Designing a minibinder against a Bacillota methylase

The starting design is a 73-residue minibinder that rests its second and third helices against a Bacillota methylase involved in ubiquinone/menaquinone biosynthesis.

Starting design: MTLEEAKKEIEEAIAKFPKDEQKEIKSAMEAVFKFFEDDGDDDDDDKEMVDFLIDFKEFIEARYEAKKRRRRR

Target, possibly one domain of the protein: MSFLINNHLKEGYSDYNLLFLKRYHQDLNLNNKILDVGCGHYRNLCFFYKLGFKNLYGIDMLDPKPSAKPKKFNVNFIKQDINYGLPYEDKSFEIVLCNFVLMFIEPNMLKFVLYELLRVTKVFCVIETQKPFYEAKNGQIKPYEFKCMVEIIKTSNEFEILDKKIYKEKLIIRRINNG

Structure prediction before any mutation:
Amino acid sequence: MSFLINNHLKEGYSDYNLLFLKRYHQDLNLNNKILDVGCGHYRNLCFFYKLGFKNLYGIDMLDPKPSAKPKKFNVNFIKQDINYGLPYEDKSFEIVLCNFVLMFIEPNMLKFVLYELLRVTKVFCVIETQKPFYEAKNGQIKPYEFKCMVEIIKTSNEFEILDKKIYKEKLIIRRINNG
Amino acid sequence: MTLEEAKKEIEEAIAKFPKDEQKEIKSAMEAVFKFFEDDGDDDDDDKEMVDFLIDFKEFIEARYEAKKRRRRR
């Protein structure tokens, strides 16, 4: 299932992460810690490494087997099913990426996983998902869950929504500084 | 500044790194260039790309200078 999604993204990066960089690079630092939730074979982390980021973290239930990587590329990887949470402290990462992962989360755990994404995010969280054709065919994931996620973020008063593409199920959010 | 001038300046900043790091950085920059050319919402791509390259050059230069100062300590 994840292999099919990764084949769709042949370039070794997500266009939505490039949009994030295009719009918000002035707010980033190369020393920022980046967590890729559902990192797969490191396609997104490798891209950020090539741009100069070096504090790279990945979590996935499958072992990474990248076919090619730069010589000094290294990831602080944890193998874990994220339905059971993220093994990191609050606000540990300036940048949290979650690209094409949430459609595989157990429906009853989706809200909890969202709270975990928000909890570990210090500054930016970039979320990109879709309704999987397999899950939608079996009624496992409903579009209203994404709208519920947007509502949860709004009512938390902890994050502002910088880009919202509800019909395409993509978000860029930033933690509000309380000064 | 023009897009060509910005590209030249970023290449000069990249040139300060070891050659294997230069190749990796250039590969990512090519992906950025392609994205700006292929993005369906791009009506001022040259200006936006120049702004990005200025900031990215500052990232690279700050990293290089910090590495150099840490080695001298």

All structures and effects described here are computed, and none has been confirmed by experiment.

On binder helix 2, A28 and A31 sit against the target's F47, while F35 lies across the target's D15, L18, L19 and K22. On helix 3, F52 and D55 meet the target's H25, and F59 meets its L28 and L30. The binder's D39, D45 and E48 form salt bridges with the target's K22. Each trial mutates the working design, meaning the best so far, and is compared with it.

Q: In trial 1, what do F36L in helix 2 and F56V in helix 3 do?

A: They are expected to help greatly, and both enter the working design. L36 keeps the contact F36 has with the target's K22, while V56 gives up the contact with its L51. Elsewhere, binder S27 gains a hydrogen bond to target K50, V32 replaces A31 against target F47, D44 takes over D45's salt bridge, and A28 leaves target L51. Smaller side chains may let the helices settle differently, but neither mutation can be credited alone.

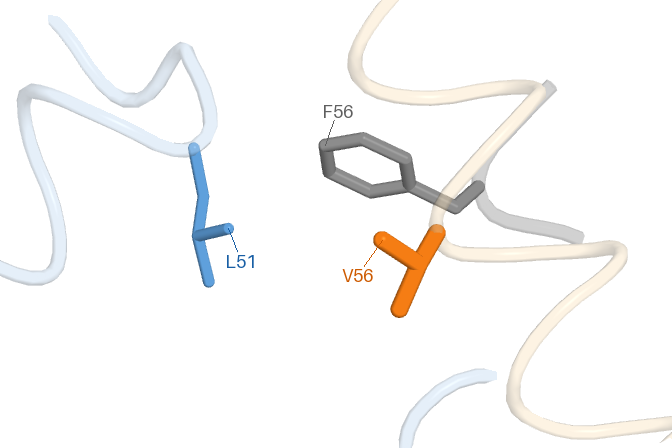
F56V beside the target's L51, with the old side chain gray, the new one orange and the target residue blue. Here and below, any dashes link polar atoms that lie close in one sampled model; the description keeps to bonds found in a majority of the models.

Q: Trial 2 makes F52D and F59L, both in helix 3. What follows?

A: The pair is expected to hurt badly and is dropped. F52 lies against the target's L21, K22 and H25, and F59 against its L30 and F53. The variant cannot be placed reliably, perhaps because both patches lose an aromatic ring.

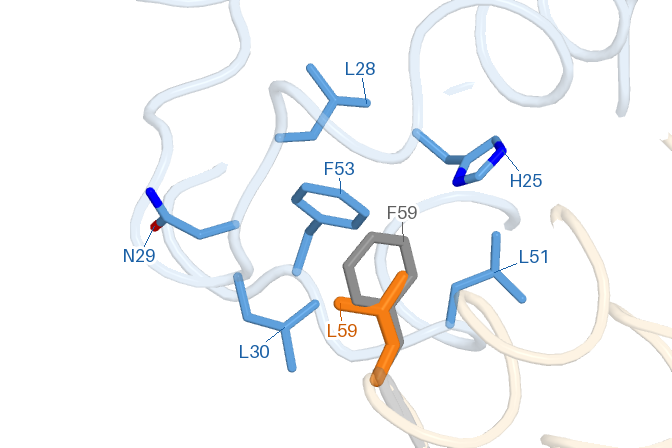
F59L overlaid on the earlier pose, near the target's L28, L30 and F53.

Q: How does trial 3 fare with D44N in a loop and R63L in helix 3?

A: It is expected to hurt severely, so neither mutation stays. D44 pairs with the target's K22, while R63 touches its G52 and hydrogen-bonds to its K50 backbone. The new pose is uncertain, but asparagine lacks the charge for that salt bridge, and a leucine side chain cannot donate that hydrogen bond.

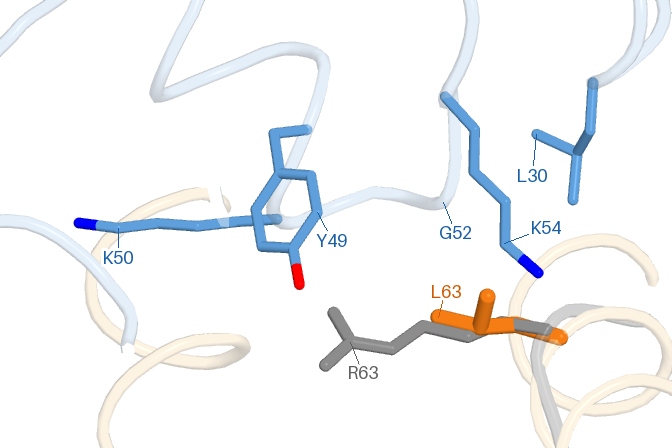
R63L overlaid on the earlier pose, near the target's K50 and G52.

Q: What about V32T in helix 2 with F52L, in trial 4?

A: These are expected to hurt greatly and are set aside. V32 meets the target's F47, and F52 its L21, K22 and H25. No dependable placement emerges. Threonine's hydroxyl may suit the aromatic neighbour poorly, and leucine may cover too little surface.

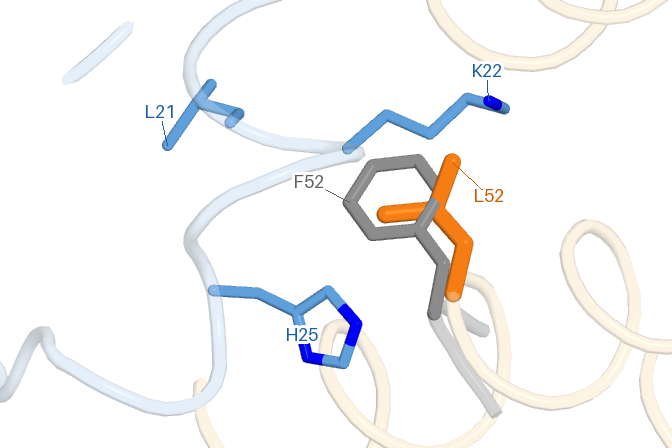
F52L overlaid on the earlier pose, with the target's L21, K22 and H25.

Q: Trial 5 changes two neighbours in helix 2, E24F and I25A. What is the effect?

A: The change is expected to hurt a great deal and is not kept. E24 rests on the target's P70, and I25 only grazes its K50. These modest contacts do not explain why the variant's position becomes uncertain.

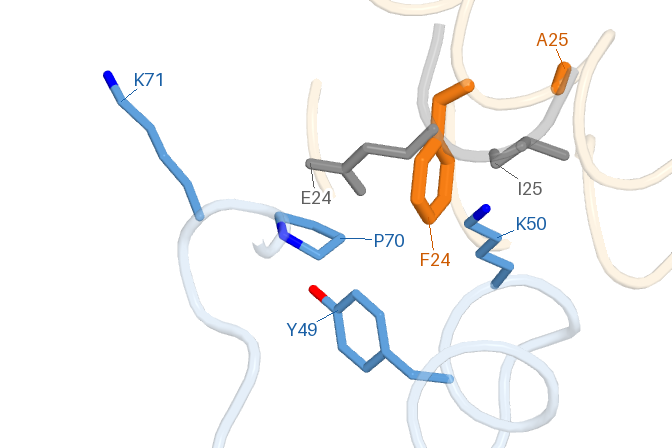
E24F and I25A with the target's K50, P70 and K71.

Q: What comes of A28L in helix 2 with F52S, in trial 6?

A: Expected to hurt badly, the pair is discarded. A28 tucks against the target's F47 and K50. With no trustworthy new pose, one can only infer that leucine crowds this spot or that serine leaves the target's L21, K22 and H25 uncovered.

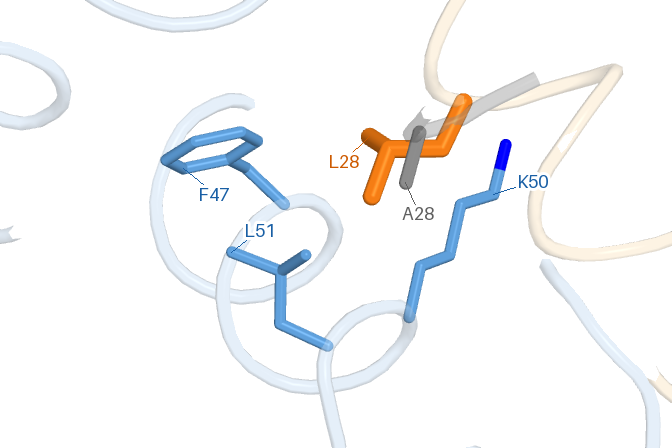
A28L with the target's F47, K50 and L51.

Q: Trial 7 combines F35H in helix 2 with F52Q. How does it compare?

A: It is expected to hurt severely, and the working design stands. F35 covers the target's L18 and L19, F52 its L21 and H25, and both touch its K22. The variant has no reliable placement, plausibly because polar side chains suit this leucine-rich surface poorly.

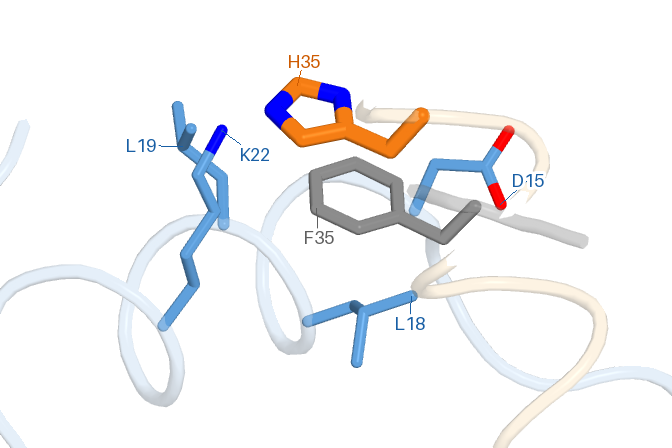
F35H with the target's L18, L19 and K22.

Q: What happens in trial 8, with L36V in helix 2 and I60K in helix 3?

A: Together they are expected to hurt greatly, and neither is retained. L36 leans on the target's K22, and I60 brushes its L51. The new arrangement is unresolved. Valine may fall short, or lysine may bring charge into a nonpolar spot.

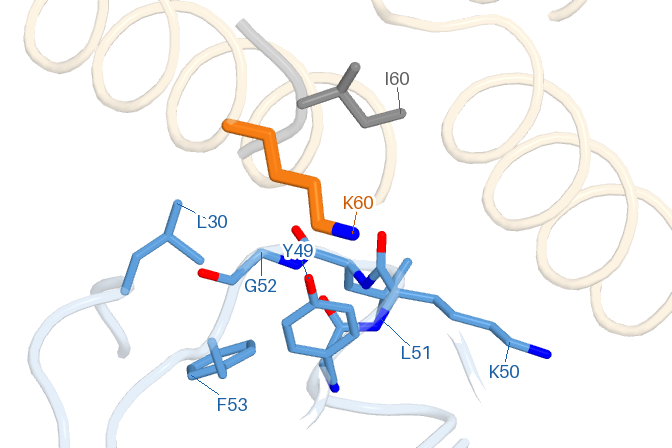
I60K overlaid on the earlier pose, near the target's L51 and F53.

Q: Where do I25Q and F35T, both in helix 2, take trial 9?

A: They are expected to hurt heavily and go no further. I25 hardly reaches the target's K50, whereas F35 spans its L18, L19 and K22. Losing the ring is a plausible cause, though the pose is doubtful and the mutations are not separated.

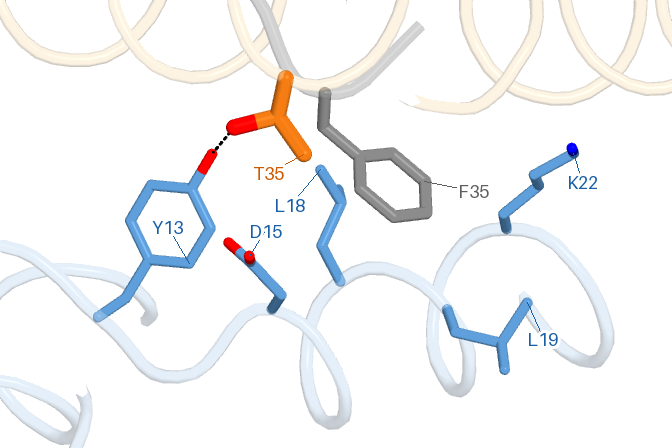
F35T with the target's L18, L19 and K22.

Q: Trial 10 pairs A31V in helix 2 with R63E. What results?

A: This pair is expected to hurt badly and is left behind. A31 sits against the target's Y13, and R63 bonds to its K50 backbone. The variant cannot be positioned with confidence. Valine may be too bulky, and glutamate cannot replace arginine as a hydrogen-bond donor.

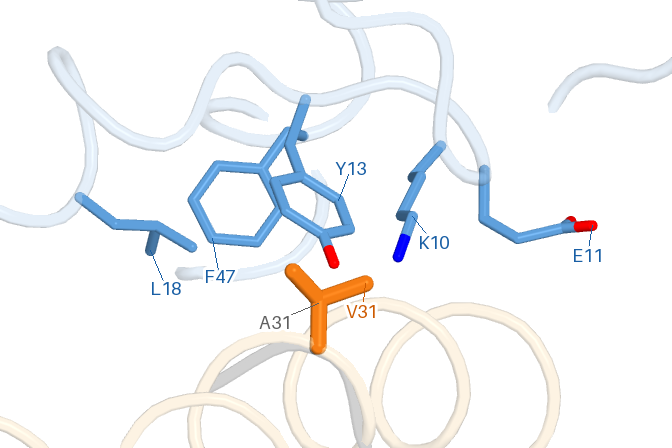
A31V overlaid on the earlier pose, near the target's Y13 and F47.

Q: What does A28L do alongside D39E, also in helix 2, in trial 11?

A: The combination is expected to hurt greatly and is rejected. L28 keeps alanine's contacts with the target's F47 and K50 and adds its L51, but binder V32 loses target F47. Binder F59 trades the target's F53 for its L28 and L51. Where D39 skims target L19, E39 approaches the like charge of target D15, and binder R71 nears target K72. Repulsion and shifted packing may outweigh the added contacts.

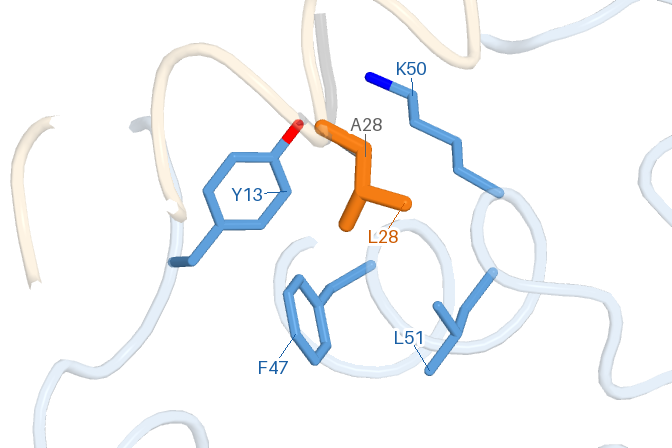
A28L with the target's Y13, F47, K50 and L51.

Q: How do F35D and D39N play out in trial 12?

A: They are expected to hurt severely, so the working design is unchanged. D39 has only a glancing contact with the target's L19, while F35 covers that leucine and its neighbour L18. The new pose is unreliable, possibly because a short, charged aspartate cannot do the ring's nonpolar packing.

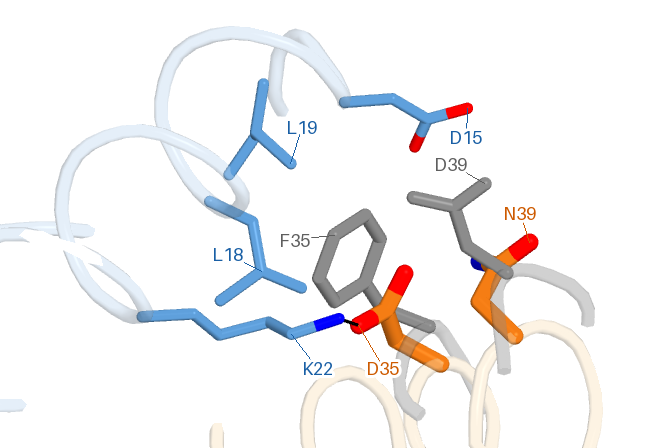
F35D and D39N with the target's D15, L18, L19 and K22.

Q: Trial 13 makes E24I and I60A, one on each contacting helix. What follows?

A: The mutations are expected to hurt a great deal and are dropped. E24 touches the target's P70, and I60 scarcely meets its L51. The variant has no settled placement, and the old contacts offer little explanation.

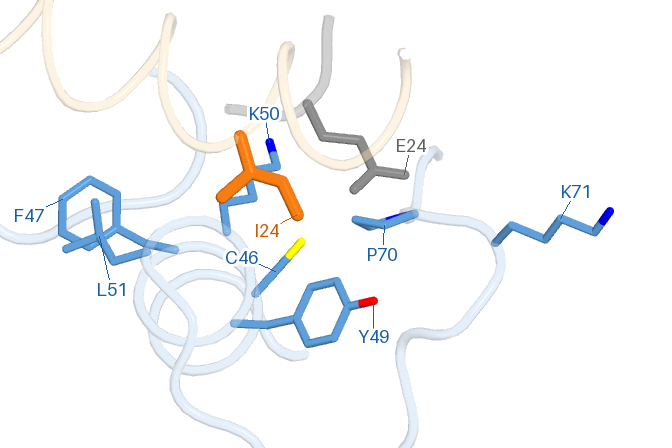
E24I overlaid on the earlier pose, near the target's K50, P70 and K71.

Q: What is the effect of F35R and D44K in trial 14?

A: Expected to hurt heavily, they are not carried forward. F35 and D44 both engage the target's K22, through packing and a salt bridge respectively. The new geometry is uncertain, but positive side chains here could repel that lysine.

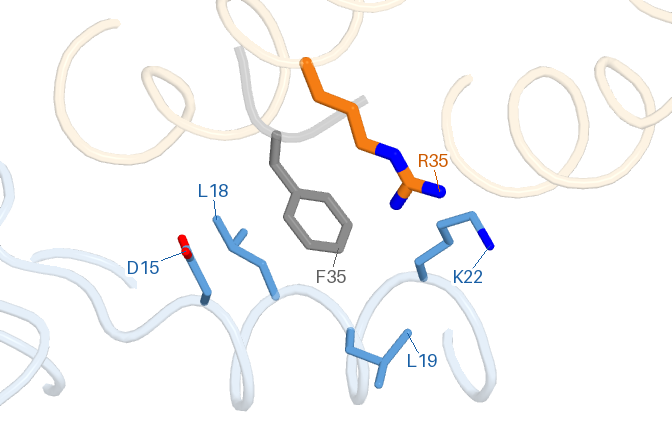
F35R overlaid on the earlier pose, with the target's D15, L18, L19 and K22.

Q: And F35I with F59Y, in trial 15?

A: The pair is expected to hurt greatly and is discarded. No convincing pose is found. Isoleucine may not match F35's reach over the target's L18, L19 and K22, and tyrosine adds a hydroxyl where F59 meets the target's nonpolar L30 and F53.

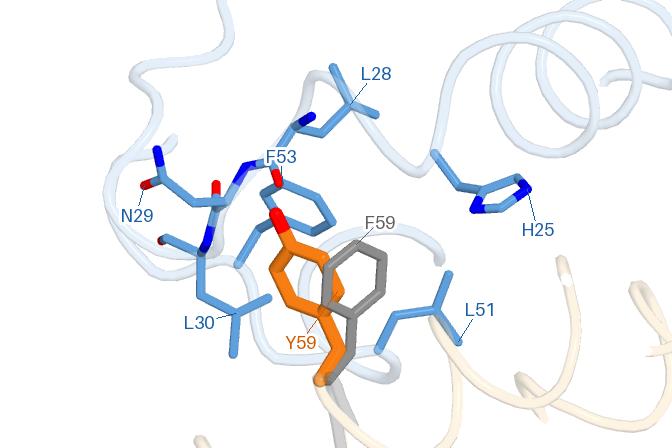
F59Y overlaid on the earlier pose, near the target's L30 and F53.

Q: Trial 16 introduces D44Y and R63D. How does the design respond?

A: The change is expected to hurt badly and is not adopted. Y44 lies against the target's K22 and R23 in place of the salt bridge to K22. D63 still touches target G52 but loses the hydrogen bond to the target's K50 backbone. Packing apparently fails to make up for these polar links.

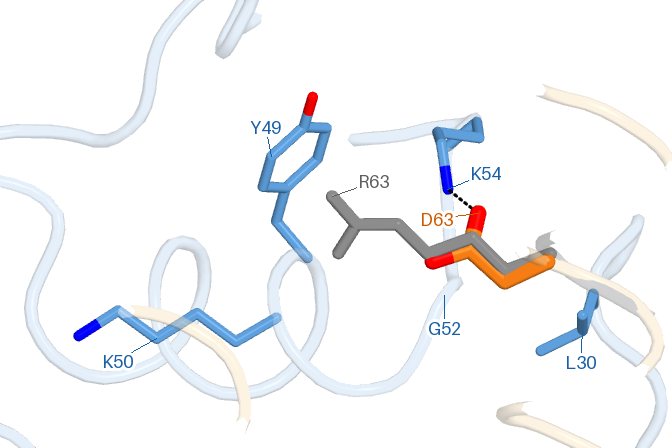
R63D with the target's K50, G52 and K54.

Q: What do A28P in helix 2 and D55F in helix 3 bring to trial 17?

A: They are expected to hurt severely, and neither stays. A28 fits against the target's F47 and K50, and D55 hydrogen-bonds to its H25. The variant's placement is unclear. Proline may distort the helix, and phenylalanine cannot supply that bond.

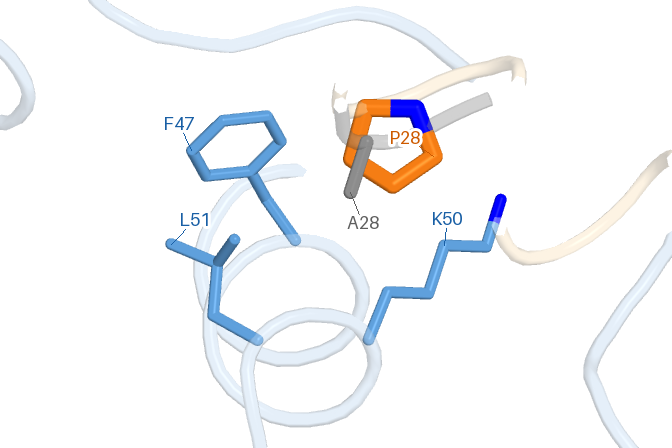
A28P with the target's F47, K50 and L51.

Q: Trial 18 makes D55S and A66R, both in helix 3. What happens?

A: They are expected to help greatly, and both join the working design. S55 keeps aspartate's hydrogen bond and packing with the target's H25. Where A66 only grazes the target's K54, R66 lies against it and hydrogen-bonds to the target's G52 backbone. That reach may outweigh the like charges of arginine and lysine, though the two mutations are not tested apart.

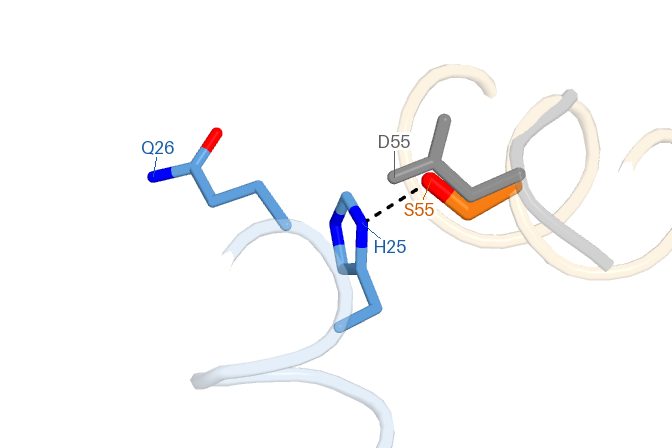
D55S with the target's H25 and Q26.

The best design overall carries F36L, D55S, F56V and A66R. Together they are expected to help greatly relative to the start, and the interface is predicted with confidence.

Final design: MTLEEAKKEIEEAIAKFPKDEQKEIKSAMEAVFKFLEDDGDDDDDDKEMVDFLISVKEFIEARYERKKRRRRR

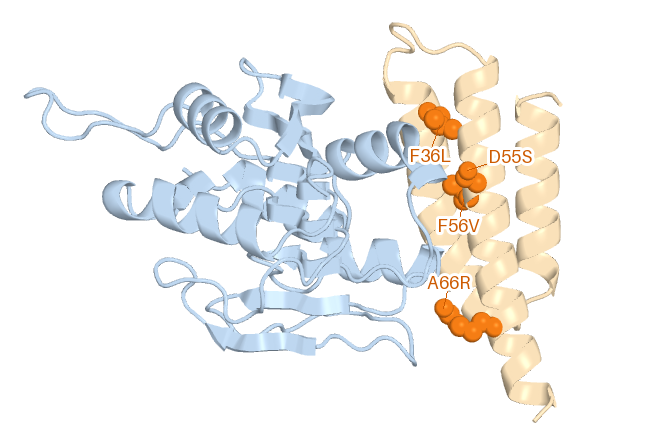
The whole final complex, with the target pale blue, the binder pale orange and the side chains that differ from the start as orange spheres.

Against this target, the predictions favor a nonpolar core with hydrogen bonds around it. Phenylalanines at binder positions 35 and 52 cover the target's helix from L18 to H25, and another at 59 meets its L30 and F53. Small nonpolar side chains at 28, 31 and 32 fit by the target's Y13 and F47, and leucine at 36 with valine at 56 is preferred to two more rings.

Around that core, they favor serine at 27 by the target's K50, a small hydrogen-bonding residue at 55 for its H25, arginines at 63 and 66 reaching its backbone, and an aspartate near its K22. They disfavor variants that replace the core phenylalanines, put leucine or proline at 28, or remove the binder's R63. Because the mutations all come in pairs, these preferences for single positions remain inferences.